# Designing an antibody Fv against ribonuclease P protein

The target is the ribonuclease P protein component from Rhizobiaceae: MSEEDNKKPVGRLKSRSQFLVVRNGERRKGPLFLLEVLNRNDVTLIPRIGFTVTKKQGDAVRRNRIRRRLKEAVRLSAKKILKPGHDYVIIAKRDVLFASFEDLCTHFIERVN

The starting Fv, with heavy (H:) and light (L:) chains each numbered sequentially and target residues left unprefixed: VH: EVQLVESGGGLVQPDGSLRLSCAVSGYSSSTYLDINWIRQTPGKGLEWVASVGSYGSTDYNPSVKGRITISRDGSKNTFYLQMNSLRAEDTAVYYCAKSAILDGIEFLDVWGQGTLVTVSS VL: DIQLTQSPSSLSASVGDRVTITCRASKSVGNNRSNFLNWYQQKPGRAPKLLIYAASTLQSGVPSRFSGSGSGTDFTLTISSLQPEDFATYYCQQSLLDEFTFGQGTKVEIK

Backbone model:
Amino acid sequence: MSEEDNKKPVGRLKSRSQFLVVRNGERRKGPLFLLEVLNRNDVTLIPRIGFTVTKKQGDAVRRNRIRRRLKEAVRLSAKKILKPGHDYVIIAKRDVLFASFEDLCTHFIERVN
Amino acid sequence: EVQLVESGGGLVQPDGSLRLSCAVSGYSSSTYLDINWIRQTPGKGLEWVASVGSYGSTDYNPSVKGRITISRDGSKNTFYLQMNSLRAEDTAVYYCAKSAILDGIEFLDVWGQGTLVTVSS
Amino acid sequence: DIQLTQSPSSLSASVGDRVTITCRASKSVGNNRSNFLNWYQQKPGRAPKLLIYAASTLQSGVPSRFSGSGSGTDFTLTISSLQPEDFATYYCQQSLLDEFTFGQGTKVEIK
Repeated sequence: MSEEDNKKPVGRLKSRSQFLVVRNGERRKGPLFLLEVLNRNDVTLIPRIGFTVTKKQGDAVRRNRIRRRLKEAVRLSAKKILKPGHDYVIIAKRDVLFASFEDLCTHFIERVN
Repeated sequence: EVQLVESGGGLVQPDGSLRLSCAVSGYSSSTYLDINWIRQTPGKGLEWVASVGSYGSTDYNPSVKGRITISRDGSKNTFYLQMNSLRAEDTAVYYCAKSAILDGIEFLDVWGQGTLVTVSS
Repeated sequence: DIQLTQSPSSLSASVGDRVTITCRASKSVGNNRSNFLNWYQQKPGRAPKLLIYAASTLQSGVPSRFSGSGSGTDFTLTISSLQPEDFATYYCQQSLLDEFTFGQGTKVEIK
């Protein structure tokens, strides 16, 4: 049925206040990014994900490229692995530009699990 | 087993230049190899200098930015610290150290023996 | 940036004593779920060696007399029964930020 397809909807974090709340959750460092995870304690809520790319990572062109690569990696795998009732924030590092796309996906899956 | 060996230390005059090397052995292709340079002085203790990530990105301590460059020769598994415009406060033992990440926590699990840099007037 | 302050700067103790070293961070380096605070031992003339990561997890091969505790900004390294080979300087280190910082060190001398 629908659960077998692993196509559960995934929402996006939109507001600054949502990002600030997730910052108080668990932090998981990885080679390509820091992942913040917050359990909202309600499994009926769809998971949500947000992306932060600070000015330290480069100019607007580079930052937009980092965002696009991360969003695509997440799009391919997030529905399978993100937990209901949880909010996630990816805080990108510059190596996102240089890693293979396969490595991006692998690192994302490893950090969420 | 990963091992790190520093070389290139020595005596240098103020405003001089020196290149340190960190040779890495025992590397597996499945091992993330982020390399850090940490220096140690009696006055400041342990101080992070620079890092190069597994995919080539670099970061620097603001106190040395513009004078120090970290780089990698991936074909030889050697990492370099190019130091220019050296000052007396750069006198230290320089270590290279490997990052490891376990359960989302980063730490420095393998260190080299260190190489002494002396900047004398 | 995150500054780490260790206390005391040095101490002398006898074999068998319980030794406690503290590390205070100027900003939080974790919470009760994850702490980016590591401890290293350095003997004279040698490189630092990892003892504890994540505030309380012993590295493989480290004697069980070493333990770590704390969260957020206040952390403690404890040696439950000091041995002669524990003469060394101990450093805390935060790894939350990519710009690593270390405490100034605590020298432990055996009477």

None of these binders was made or assayed, so all structures and outcomes are predictions.

## 1. What does L:F36V do?

L:Phe36, in CDR-L1, rests against the target's Arg27 and Lys29. The mutation is predicted to be damaging. Valine only grazes Arg27, and L:Leu96 and L:Asp98 lose their bonds to Lys29, suggesting that the ring helps position this lysine.

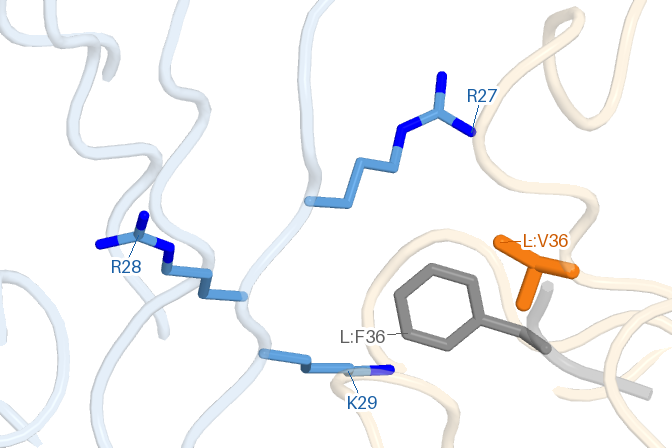
L:F36V beside Arg27, Arg28 and Lys29, with the old side chain gray, the new one orange and the target blue. Each close-up shows one of several predicted models, with close polar atoms joined by dashes; the text counts only contacts that most of the models share.

## 2. How do H:S54L, H:G104A and L:D98M fare together?

H:Ser54 brushes Asp95, H:Gly104 hydrogen-bonds backbone to backbone with Lys29, and L:Asp98 forms salt bridges with Lys29 and Lys93. The trio is predicted to destabilize the complex severely. No reliable binding mode emerges; losing the acid between the lysines is one possible cause.

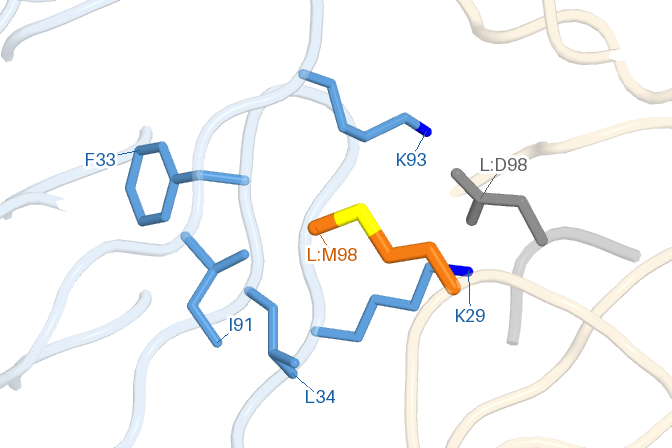
L:D98M near Lys29 and Lys93.

## 3. What about H:Y32G, H:S57T and L:F36K?

H:Tyr32 hydrogen-bonds to His107, H:Ser57 lies against Arg94, Asp95 and Phe98, and L:Phe36 contacts Arg27 and Lys29. This set is predicted to be highly damaging. The pose becomes uncertain, perhaps because two rings vanish and a positive charge arrives beside basic residues.

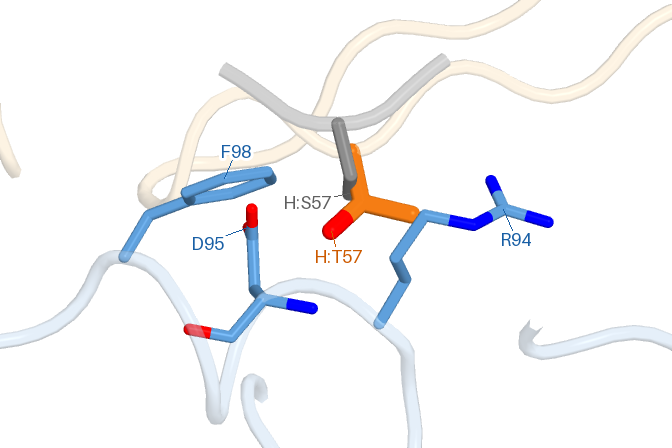
H:S57T overlaid on the earlier pose, by Arg94, Asp95 and Phe98.

## 4. What happens with L:L97F?

L:Leu97, in CDR-L3, hydrogen-bonds to Lys29 through its backbone. Phenylalanine is predicted to destabilize the complex greatly. The Fv cannot be placed with confidence; the ring may disturb the loop that holds Lys29.

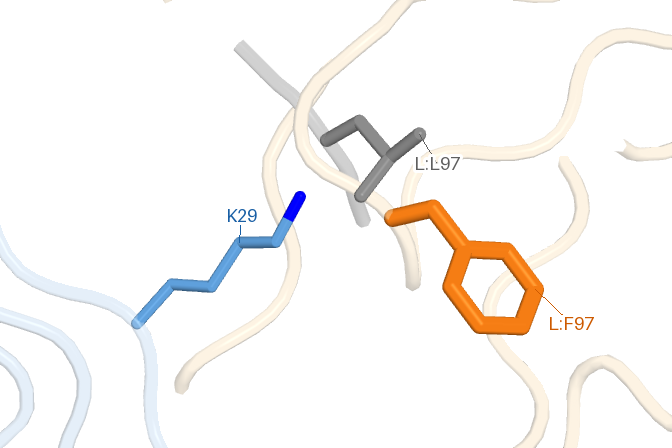
L:L97F next to Lys29.

## 5. What is the effect of H:Y55R?

H:Tyr55, in CDR-H2, nestles among Leu32, Asp95, Phe98, Ala99 and Asp103, hydrogen-bonding to Asp95, Asp103 and His107. Arginine is predicted to be very damaging. No dependable pose remains. Despite the nearby acids, this partly hydrophobic patch probably needs tyrosine's ring and hydroxyl.

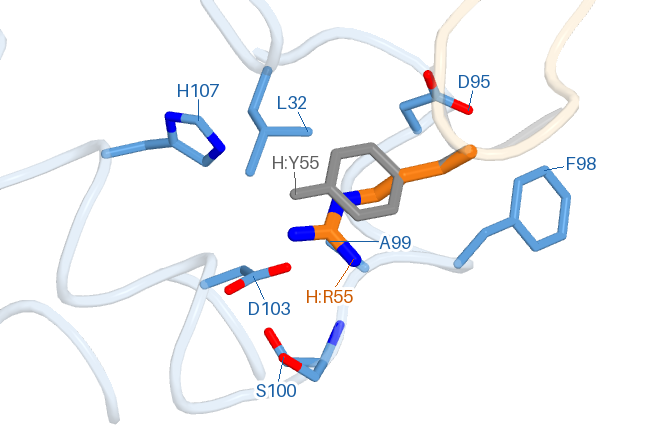
H:Y55R overlaid on the earlier pose, among Leu32, Phe98, Asp103 and His107.

## 6. Where do H:T31E, H:S54I and L:L96M lead?

H:Thr31 has no lasting target contact, H:Ser54 skims Asp95, and L:Leu96 leans on Arg27 while its backbone bonds to Lys29. Strong destabilization of the complex is predicted. Methionine keeps the Arg27 contact but drops the bond, which hardly explains so large an effect.

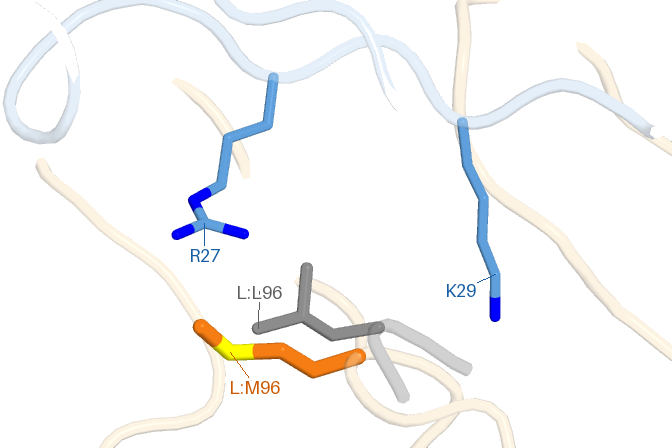
L:L96M with Arg27 and Lys29.

## 7. What comes of H:S57A, H:G104H and L:S34D?

H:Ser57 hydrogen-bonds to Asp95 through both hydroxyl and backbone, H:Gly104 pairs with Lys29's backbone, and L:Ser34 bonds to Arg27's backbone. The combination is predicted to be advantageous and becomes the working design.

Alanine keeps serine's packing and backbone bond, histidine adds contact with Arg28, and aspartate adds a salt bridge to Arg27. These additions may outweigh the lost hydroxyl and the new proximity of H:Asp34 to like-charged Asp95, though no mutation can be credited individually.

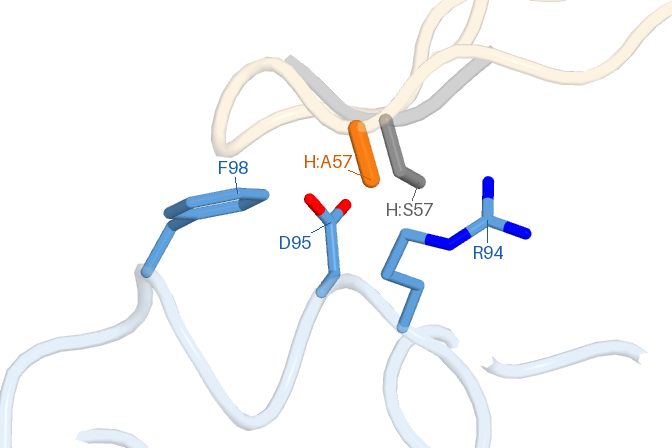
H:S57A against Arg94, Asp95 and Phe98.

## 8. How does H:I101F fare?

H:Ile101, in CDR-H3, lies across Lys29, Gly30 and Pro31. Phenylalanine is predicted to stabilize the complex and joins the working design. It covers the same residues, while H:His104 gains packing and a hydrogen bond with Arg111. A flat, nonpolar ring plausibly suits the exposed glycine and proline.

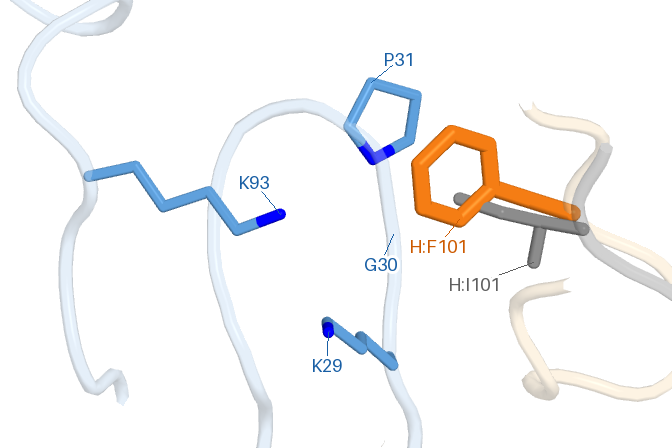
H:I101F over Lys29, Gly30 and Pro31.

## 9. What do H:Y55H and H:F101Y change?

H:Tyr55 fills the patch between Leu32 and Asp103, and H:Phe101 covers Lys29 to Pro31. The pair is predicted to be damaging. H:Tyr101 retains its neighbours, but H:His55 touches only Asp95 and Phe98, and H:His104 loses its bond to Arg111. Histidine may be too short to reach Asp103.

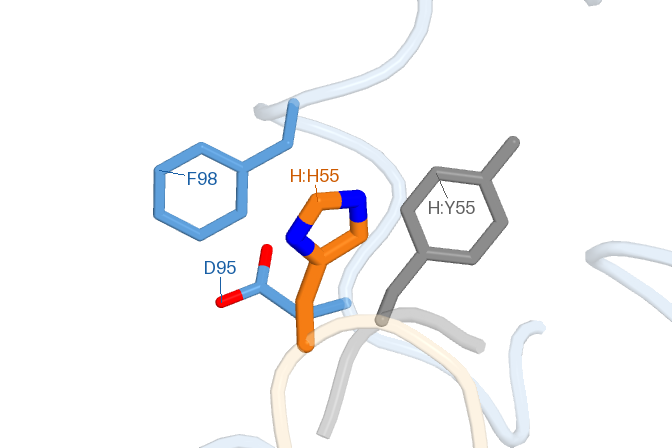
H:Y55H by Asp95 and Phe98, with the old binder overlaid on the new pose.

## 10. What follows from H:Y55A, H:G56Y and L:S95E?

H:Tyr55 reaches Leu32 and Asp103, while the backbones of H:Gly56 and L:Ser95 bond to Asp95 and Lys29, respectively. These mutations are predicted to destabilize the complex sharply. Glutamate gains salt bridges to Arg27 and Lys29, but alanine loses tyrosine's reach and H:Tyr56 scarcely meets Asp95. The new charge pairs apparently cannot offset a weakened CDR-H2.

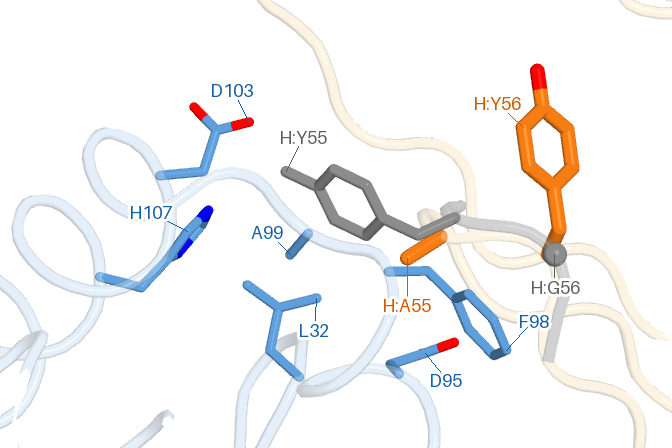
H:Y55A and H:G56Y near Leu32, Asp95, Phe98 and Asp103.

## 11. How do H:S30K and L:N31G play out?

H:Ser30 makes no persistent target contact, and L:Asn31 hydrogen-bonds to Gly25's backbone. The pair is predicted to be advantageous, and both enter the working design. Neither new residue steadily touches the target, and L:Arg33 loses contact with Gly25, so the contacts leave the gain unexplained.

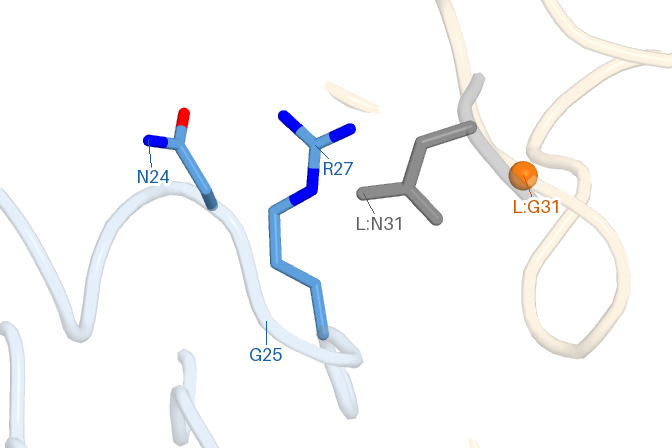
L:N31G near Asn24, Gly25 and Arg27.

## 12. What about L:L97Q with L:D98Y?

L:Leu97 now just brushes Lys29, while L:Asp98 bridges Lys29 and Lys93. The result is predicted to be severely damaging. No trustworthy pose is found, possibly because neutral tyrosine cannot balance the lysines.

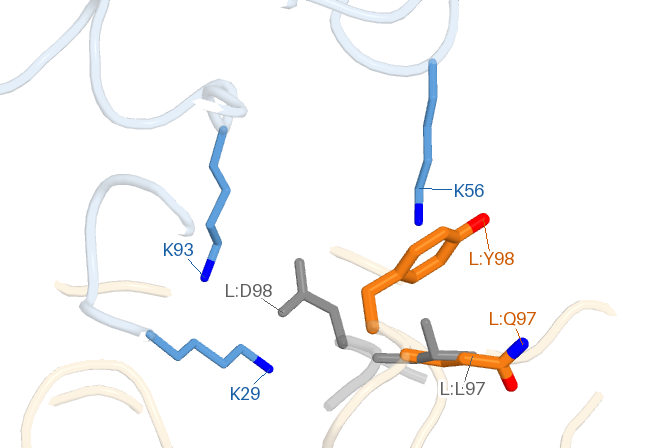
L:L97Q and L:D98Y overlaid on the earlier pose, near Lys29, Lys56 and Lys93.

## 13. What do H:T58N, L:L96V and L:D98I do?

H:Thr58's backbone bonds to Arg94, L:Leu96 contacts Arg27 and Lys29, and L:Asp98 pairs with Lys29 and Lys93. Together they are predicted to destabilize the complex. Asparagine keeps its bond, but valine loses the one to Lys29, isoleucine forms no salt bridges, and CDR-H2 sheds bonds to Asp95. The missing charge probably contributes.

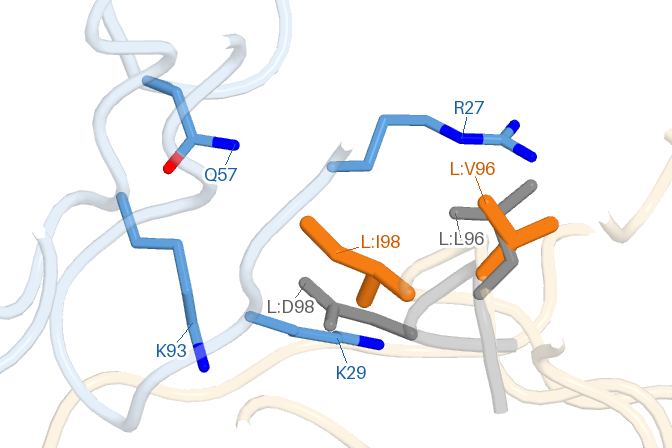
L:L96V and L:D98I around Arg27, Lys29 and Lys93.

## 14. What results from H:Y55G, H:F101L and L:L97M?

H:Tyr55 contacts Phe98 and its neighbours, H:Phe101 covers Gly30 and Pro31, and L:Leu97 grazes Lys29. The prediction is that this set is highly damaging. The binding mode is unresolved, with the missing tyrosine a likely contributor.

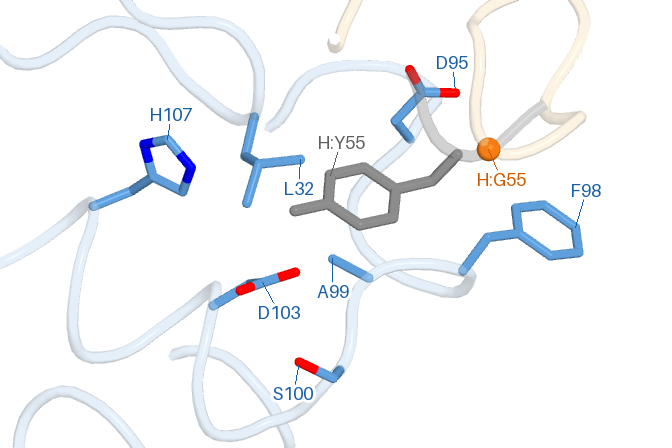
H:Y55G amid Leu32, Phe98, Asp103 and His107.

## 15. What happens with H:G53P and H:F101Y?

H:Gly53 lightly touches Asp95, and H:Phe101 spans Lys29 to Pro31. The pair is predicted to destabilize the complex greatly. H:Tyr101 keeps those contacts, but proline makes no steady ones, and hydrogen bonds to Asp95 and His107 disappear. Proline may distort CDR-H2, although H:F101Y is never tried alone.

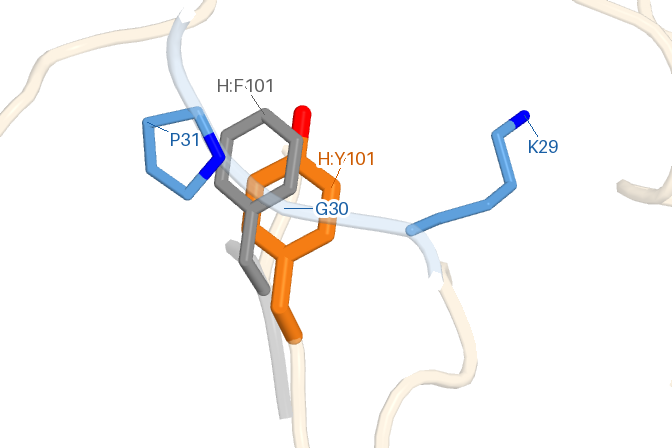
H:F101Y over Lys29, Gly30 and Pro31.

## What does this target want from a binder?

Design 11 is the best overall, carrying H:S30K, H:S57A, H:I101F, H:G104H, L:N31G and L:S34D. It is predicted to form a far more stable complex than the starting Fv, with a confidently modelled interface.

Its sequence: VH: EVQLVESGGGLVQPDGSLRLSCAVSGYSSKTYLDINWIRQTPGKGLEWVASVGSYGATDYNPSVKGRITISRDGSKNTFYLQMNSLRAEDTAVYYCAKSAFLDHIEFLDVWGQGTLVTVSS VL: DIQLTQSPSSLSASVGDRVTITCRASKSVGGNRDNFLNWYQQKPGRAPKLLIYAASTLQSGVPSRFSGSGSGTDFTLTISSLQPEDFATYYCQQSLLDEFTFGQGTKVEIK

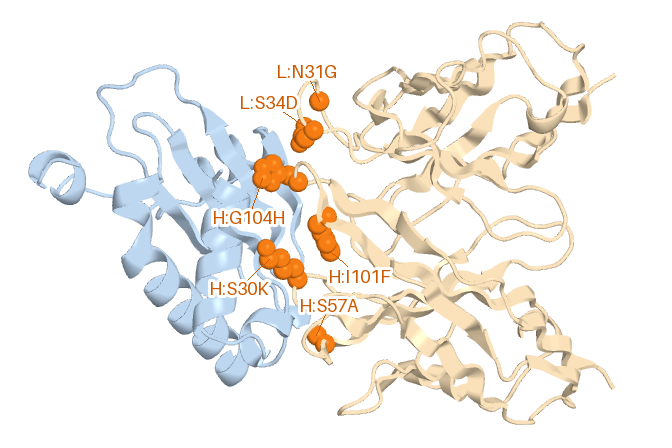
The whole complex, with the target pale blue, the binder pale orange and mutated side chains as orange spheres.

Around the basic strand holding Arg27 and Lys29, the predictions favor rings and acids: L:Phe36 and H:Phe101 for packing, and L:Asp98 and H:Glu106 for salt bridges to Lys29. L:Asp34 beside Arg27 and H:His104 against Arg28 and Arg111 also fit, though they are only tried as part of one set.

On the neighbouring helices, the predictions favor H:Tyr55 against Phe98 and Asp103, H:Tyr32 at His107, and small residues at heavy positions 53, 54, 56 and 57, where the CDR-H2 backbone grips Asp95.

They argue against replacing H:Tyr55, shrinking L:Phe36, neutralizing L:Asp98 or putting phenylalanine at light position 97. Crowding CDR-H2 also looks unwise, although that evidence, like the evidence for L:Asp98, comes only from combined mutations.